Researcher: The target is a DUF4890 domain-containing protein from Chitinophagaceae, possibly just one domain of it: MKKILLVCCFAVLGATSFAQSGPTDAPVSKEEKARQKARQEQDLNDAFKATGLTDSQVSSVREVLETASKASKELKANTALTEDQKVEAKKKISDDKNTRLKEIMGADTYRKWNEVRKEQKARASAE

The starting design is a 92-residue minibinder: WRELMRLMRRLMRVMERKEDDPRAWDNFDDFMKDLLDVQIETSEKIMAVKARLAAAGGNSKERRRLMRELERIQDDFRKKMEKLLRDVLRAN

Backbone model:
């Protein structure tokens, strides 16, 4: 666990080194974003297999994730909310998502899911 | 830049403390997505100025102006990074 947090720190420091070094070196491109998106889809499928979800459960989980993603995008685009209101809305989106995931999977499978996803996210930030 | 490093260290400590909290990981994931978008935006601006520097040749007045523009782009990147860090810390 501590190794994962150190790797996340390196990813953020890499971004600051890029800015501090001035106008040099390899640009971060839209192709890199596309590769990360493809990796995220692969990681999602791996997590479905690792937790043993049925096809029906997978379909339900994908719907929950899409609903949360859409809500988050709409929240970011909202210019009428204060910062405090956005914090509360983000909390609700996350809580609703995680409650529904737990309902679909059950407590034990939900715990395993979170462990797998956490490790996947830590590995992705190392790259 | 010292402030940016302080905020990053705070985020590290928060994520270490809340490593088993799915909400904290949702907030971190959102931060990383926003960070990538800022990096891409900044990279595109830097590349555009570098192309103009190459085209400026020996025009020292234009080159100095473009170097100042690069400094503004870097400062804007730092400010955006600090905002993203403050936002994720506030959410946790």
């Amino acid at each position: 666990m501590k190794k994962i947090l150190l790797v996340c720190c390196f990813a953020v420091l890499g971004a600051t080194s890029f800015a501090q070094s001035g106008p040099t070196d390899a640009p971060v491109s839209k192709e890199e974003k596309a590769r990360q998106k493809a990796r995220q889809e692969q990681d999602l499928n791996d997590a479905f297999k690792a937790t043993g979800l049925t096809d029906s459960q997978v379909s339900s989980v994908r719907e929950v994730l899409e609903t949360a993603s859409k809500a988050s995008k709409e929240l970011k685009a909202n210019t009428a909310l204060t910062e405090d209101q956005k914090v509360e809305a983000k909390k609700k989106i996350s809580d609703d998502k995680n409650t529904r995931l737990k309902e679909i999977m059950g407590a034990d499978t939900y715990r395993k899911w979170n462990e797998v996803r956490k490790e996947q996210k830590a590995r992705a930030s190392a790259e | 830049w010292r402030e940016l490093m302080r905020l990053m260290r705070r985020l590290m400590r928060v994520m270490e403390r809340k490593e088993d909290d799915p909400r904290a990981w949702d907030n971190f994931d959102d931060f990383m997505k926003d960070l990538l978008d800022v990096q891409i935006e900044t990279s595109e601006k830097i590349m555009a100025v570098k192309a103009r520097l190459a085209a400026a040749g020996g025009n020292s007045k234009e080159r100095r102006r473009l170097m100042r523009e690069l400094e503004r782009i870097q400062d804007d990147f730092r400010k955006k990074m600090e905002k993203l860090l403050r936002d994720v810390l506030r959410a946790n």

How does it sit?

Modeller: Every structure and effect on binding here comes from computation, not from experiment. The binder has three helices. Helix 1 lies along the target's hydrophobic N-terminal helix. Helix 2 runs from a lysine-rich surface to the target loop around Pro23 and Val28, and helix 3 touches that loop and target Glu83 and Val87. Each mutant is compared with the parent, the best design so far.

Researcher: What does W25H/D26S/D30Y do?

Modeller: It is predicted to impair binding severely. In the parent's helix 2, Trp25 rests against target Lys118, Asp26 forms a salt bridge with target Lys97, and Asp30 pairs with target Lys76 and Lys90. The mutant has no reliable pose. Removing acids that face lysines is a plausible cause, though the smaller ring at 25 may contribute.

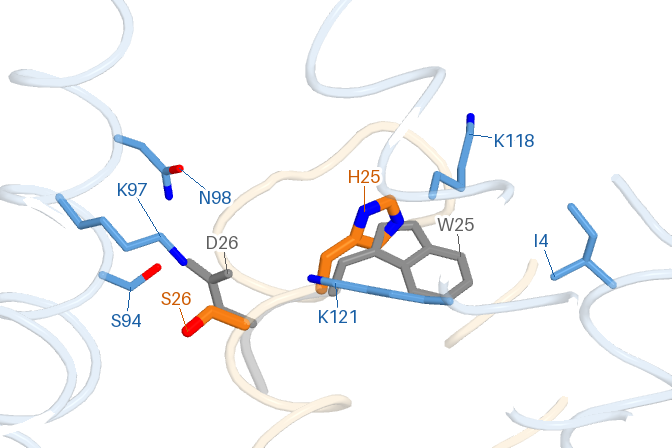
D26S and W25H on the parent's pose, with old side chains gray, new ones orange and target residues, including Lys97, Asn98 and Lys118, blue. Throughout, dashed lines are the polar contacts of just the one model drawn; some don't hold up in repeat predictions, and the text doesn't count them.

Researcher: And M12F/S43I?

Modeller: Predicted affinity decreases. In helix 1, Met12 touches target Cys9, whereas phenylalanine meets target Leu5. In helix 2, isoleucine gives up Ser43's hydrogen bond to the target's Val28 backbone and contacts its Phe18 instead. The pose shifts, perhaps to accommodate the bulkier side chains.

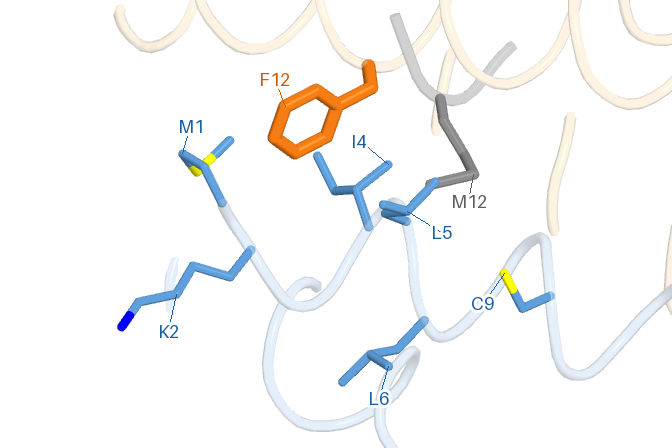
M12F near target Leu5 and Cys9.

Researcher: How does E16R/L36M/E44L fare?

Modeller: Predicted affinity decreases sharply. The parent's Glu16 touches target Leu5, its Leu36 lies against target Lys33, and its Glu44 grazes target Lys30. The mutant cannot be placed confidently, so contacts offer no explanation, but its more positive charge may suit this lysine-rich target poorly.

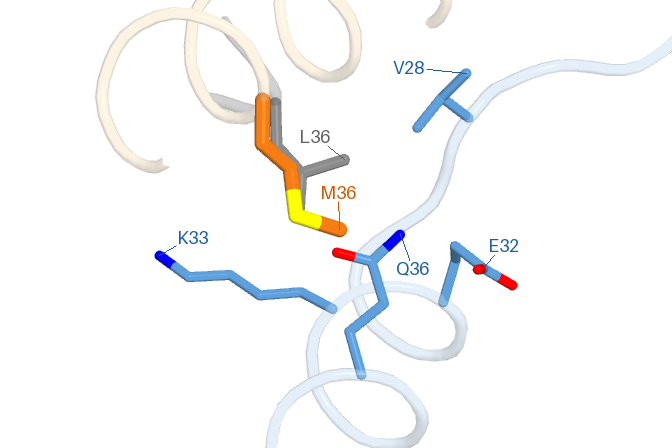
L36M on the parent's pose, near target Val28, Lys33 and Gln36.

Researcher: What about Q74R/A91L, in helix 3?

Modeller: Predicted affinity is about the same, so the parent stays. Binder Gln74 rests on target Gly22, while the arginine only brushes that region. Leucine at 91 reaches target Val87 and Lys90, where alanine made little contact, but binder Glu19 and Arg23 lose some packing. Gains and losses may cancel.

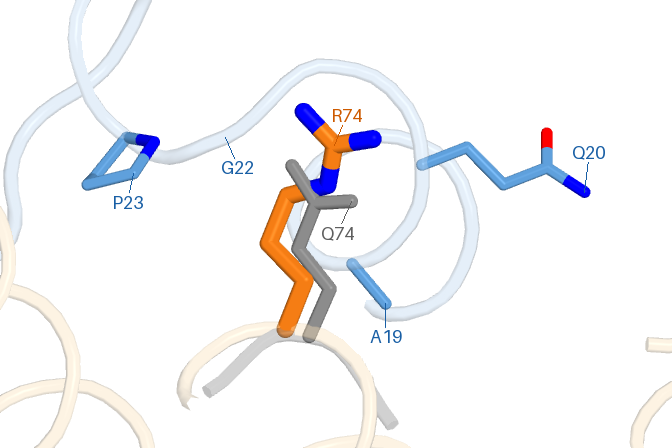
Q74R near target Ala19, Gln20 and Gly22.

Researcher: And E19D/I40V/S43P?

Modeller: This mutant is predicted to impair binding. Binder residue 19, in a loop, trades target Met1 for a salt bridge with target Lys118. Valine at 40 keeps the target's Val28 but loses its Ser29 and Lys33. Proline at 43 meets target Phe18, drops the serine's hydrogen bond and may distort helix 2.

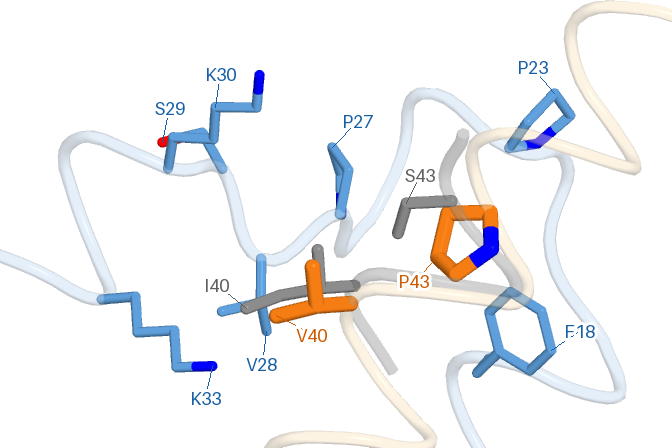
I40V and S43P near target Phe18, Val28 and Lys33.

Researcher: What happens with E19R/R23K/F77I?

Modeller: Predicted affinity decreases. Arginine at 19 leaves target Met1 and hardly engages anything else. Lysine at 23 preserves the salt bridge to target Asp95 but no longer touches target Lys91. In helix 3, Phe77 reaches target Ala19, whereas isoleucine finds no lasting partner, so losing the ring may be part of the cost.

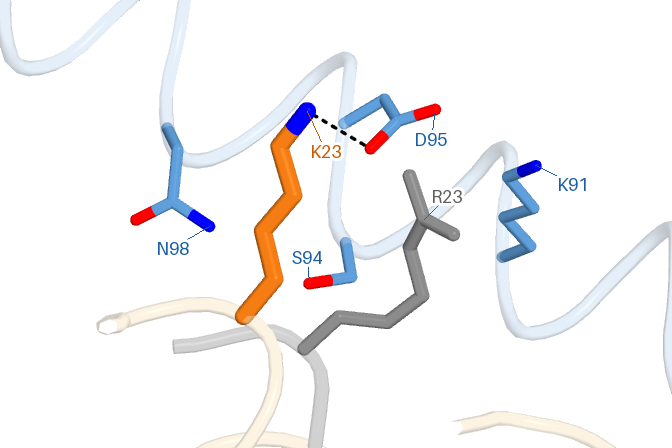
R23K near target Lys91 and Asp95.

Researcher: And just E19R/I40V?

Modeller: Predicted binding is essentially unchanged, and the parent is kept. Binder Arg19 again loses target Met1, while Val40 retains the target's Val28 and Lys33, giving up only its Ser29. Since this pair is tolerated, the accompanying mutations become likelier causes of the previous two decreases.

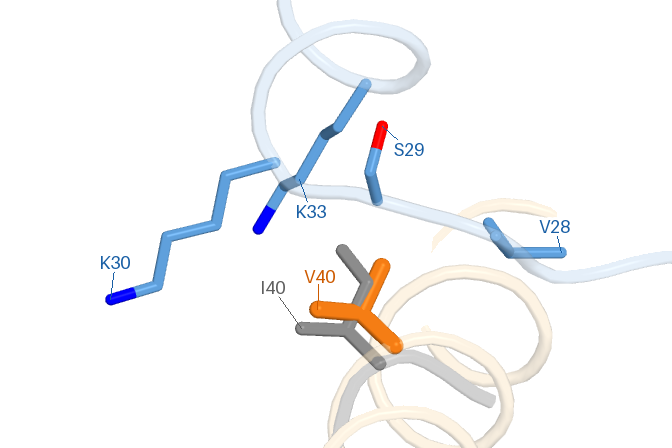
I40V near target Val28, Ser29 and Lys33.

Researcher: What does L35D/L36M do in helix 2?

Modeller: It leaves predicted affinity about level and is not carried forward. Aspartate at 35 loses the leucine's contact with target Ala15, suggesting that contact matters little. Methionine at 36 lies against target Lys33 as leucine does; either can cover the hydrocarbon part of a lysine.

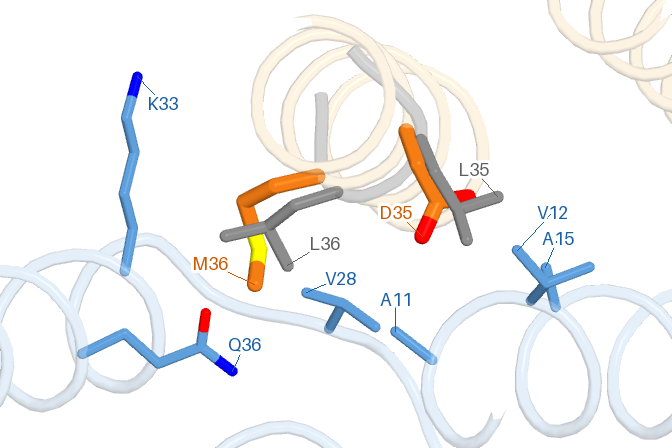
L35D and L36M near target Ala15 and Lys33.

Researcher: How about E16P/D30P?

Modeller: It is predicted to impair binding greatly, and no dependable pose emerges. The binder loses Glu16, which touches target Leu5, and Asp30, which bridges target Lys76 and Lys90. Proline also lacks the amide hydrogen that a helix uses, so damage to helices 1 and 2 may compound the lost charge.

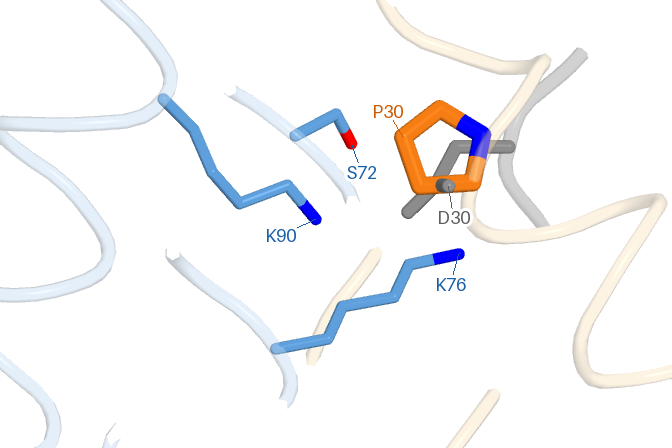
D30P on the parent's pose, near target Ser72, Lys76 and Lys90.

Researcher: And D34N/S43K/K50N?

Modeller: Predicted affinity decreases. Along helix 2, asparagine at 34 reduces a salt bridge with target Lys76 to a hydrogen bond. Lysine at 43 touches target Ala26 instead of bonding to target Val28, and asparagine at 50 stays against target Pro23 without the lysine's backbone hydrogen bond. Any of these polar losses could be responsible.

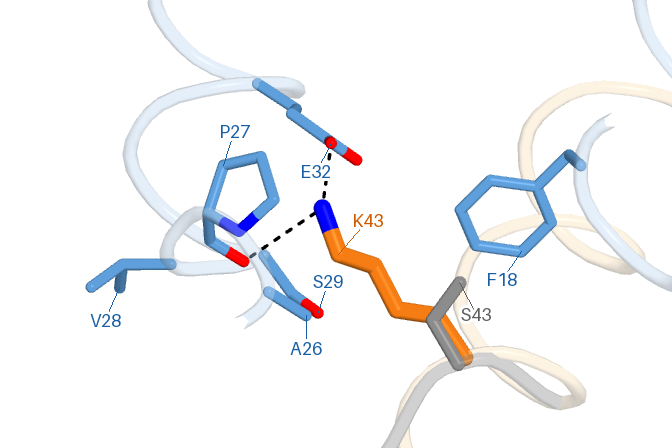
S43K near target Ala26, Pro27 and Val28.

Researcher: What about F28Y/I40V/Q74R?

Modeller: It is predicted to improve binding and becomes the parent. Where binder Gln74 simply touched target Gly22, arginine hydrogen-bonds to the target backbone at Phe18, Ala19, Ser21 and Gly22. Its guanidinium group suits the carbonyls exposed where a helix ends. Tyrosine at 28 keeps the phenylalanine's contact with target Cys8, and valine at 40 keeps target Val28 and Lys33.

Binder Arg74 looks like the main contributor, but it made no such network in Q74R/A91L, so any benefit may depend on its companions.

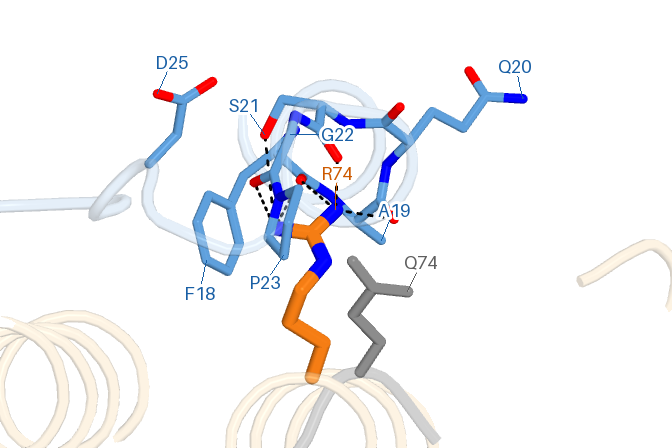
Q74R near target Phe18, Ala19, Ser21 and Gly22.

Researcher: On that parent, what does D20Y/D26W/I46V do?

Modeller: Predicted affinity decreases steeply, leaving no trustworthy pose. In the parent, Asp20 pairs with target Lys118, and Asp26 pairs with target Lys97 while hydrogen-bonding to target Ser94 and Asn98. Large neutral rings cannot supply those salt bridges and may crowd the site. Valine also shortens binder Ile46, which contacts target Phe18, Thr24 and Asp25.

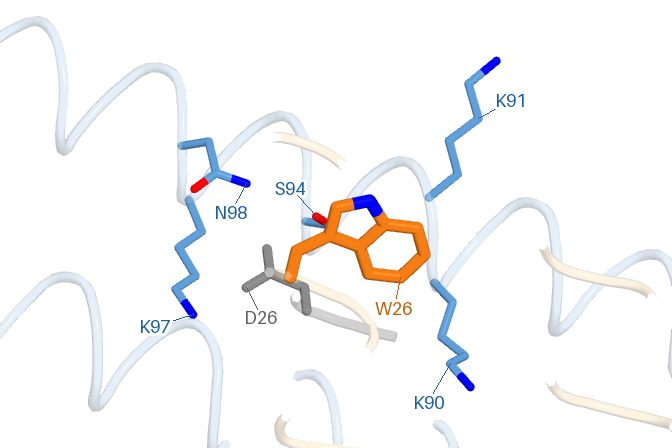
D26W on the parent's pose, near target Ser94, Lys97 and Asn98.

Researcher: And M8F/L36H/M67D?

Modeller: The combination is predicted to impair binding. In helix 1, phenylalanine at 8 keeps the target's Val12 but exchanges its Leu13 and Thr16 for Cys8 and Cys9. Histidine at 36 loses most of the leucine's packing against target Val28, Lys33 and Gln36, and aspartate at 67, in helix 3, leaves target Pro23. Reduced nonpolar contact is a reasonable explanation.

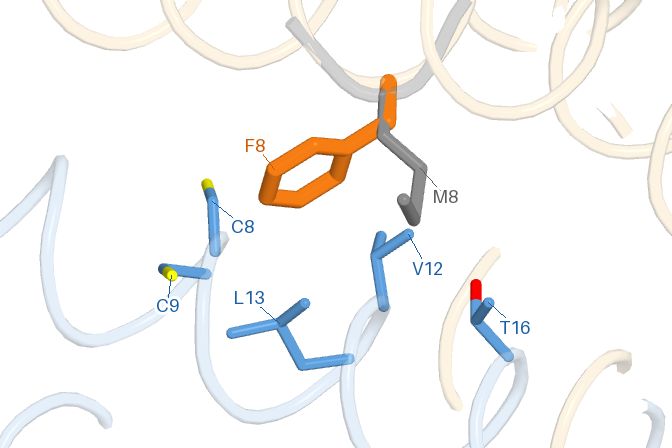
M8F near target Cys8, Cys9 and Val12.

Researcher: How does E16D/K33D fare?

Modeller: Predicted affinity increases, and both mutations are carried forward. The binder's Lys33, in helix 2, had no stable partner, but aspartate there forms a salt bridge with target Lys37. Residue 16 only skims target Leu5 before and after. The charge reversal is therefore the likelier cause, though it is not isolated.

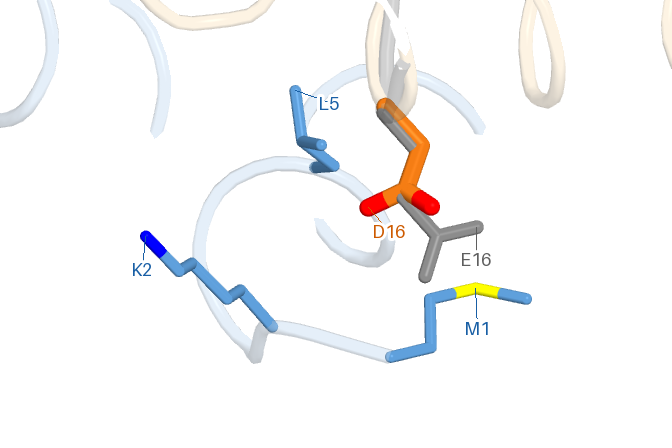
E16D near target Lys2 and Leu5.

Researcher: What about L35S/K50R?

Modeller: This pair is predicted to improve binding, giving a new parent. The local contacts don't explain why: neither residue at 35 holds the target steadily, and both residues at 50 lie against target Thr24. Elsewhere, binder Met32 gains target Ala11, binder Arg90 pairs with target Asp84, and binder Gln39 takes over from Ser43 in bonding to the target's Val28 backbone. The benefit may be indirect.

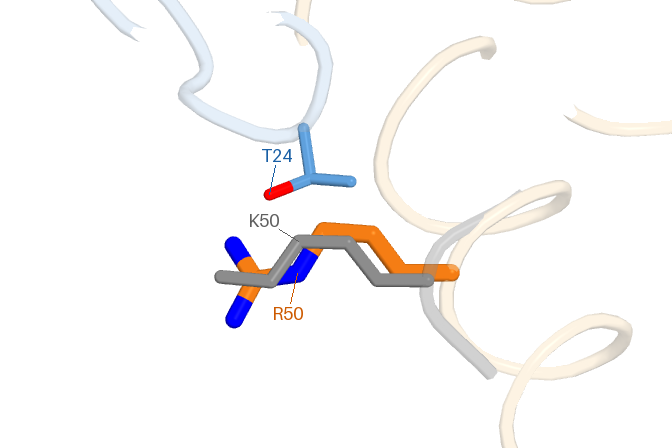
K50R near target Thr24.

Researcher: And W1F/D37Y?

Modeller: Predicted affinity decreases. At the binder's N-terminus, Trp1 covers target Phe18 and Ala19, while the smaller phenylalanine reaches only the latter. In helix 2, tyrosine removes Asp37's salt bridge to target Lys33 and finds no steady replacement. Both losses could matter.

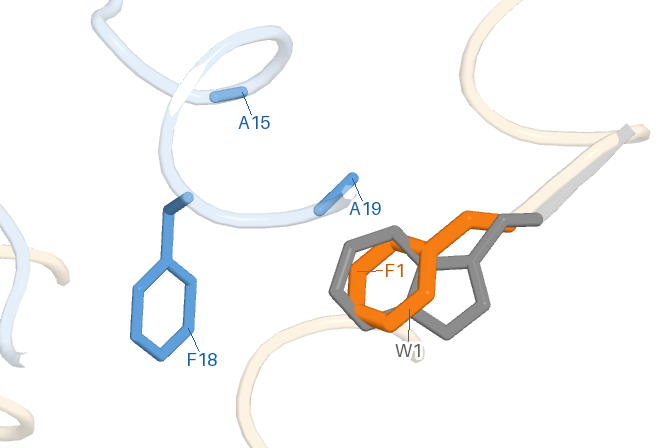
W1F near target Ala15, Phe18 and Ala19.

Researcher: What does D34E/E44V/F77V do?

Modeller: It is predicted to impair binding. Glutamate at 34 touches target Lys76 but loses the aspartate's salt bridge, suggesting that length matters as well as charge. Residue 44 still only grazes target Lys30. Valine at 77 keeps contact with target Phe18, though it offers less surface than a ring, and binder Gln39 loses its hydrogen bond to target Val28.

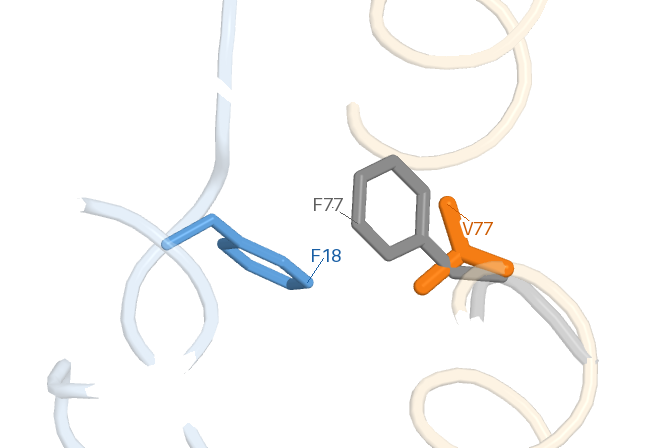
F77V near target Phe18.

Researcher: Which design is best overall?

Modeller: The one carrying E16D/F28Y/K33D/L35S/I40V/K50R/Q74R, predicted to bind far better than the start: WRELMRLMRRLMRVMDRKEDDPRAWDNYDDFMDDSLDVQVETSEKIMAVRARLAAAGGNSKERRRLMRELERIRDDFRKKMEKLLRDVLRAN

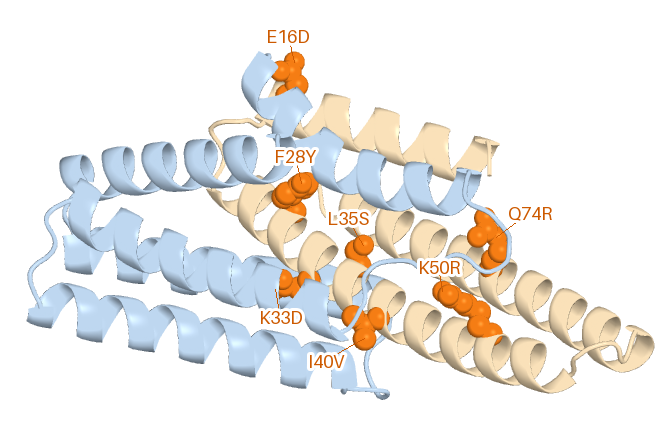
The final complex, with the target pale blue, the binder pale orange and side chains that differ from the start as orange spheres.

Researcher: So what does this target want from a binder?

Modeller: Mutations come in groups here, so individual roles are inferred. The predictions favor acids facing the target's lysines: aspartates at binder positions 20, 26, 29, 30, 33, 34 and 37 all form salt bridges in the final model. They also favor arginine at 74, bonding to the backbone where the target's first helix ends, and a hydrogen bond to target Val28 from binder Gln39 or Ser43.

For packing, they favor aromatic rings at binder 1 and 77 around target Phe18, methionines at 8 and 12 along the hydrophobic helix, and nonpolar side chains at 36 and 67. Binder position 35 tolerates polar residues, and 40 accepts valine.

They disfavor prolines within the helices and replacing binder Ser43 with isoleucine, proline or lysine. Above all, they argue against stripping away negative charge: every mutant with a large predicted loss removes acidic residues from the interface.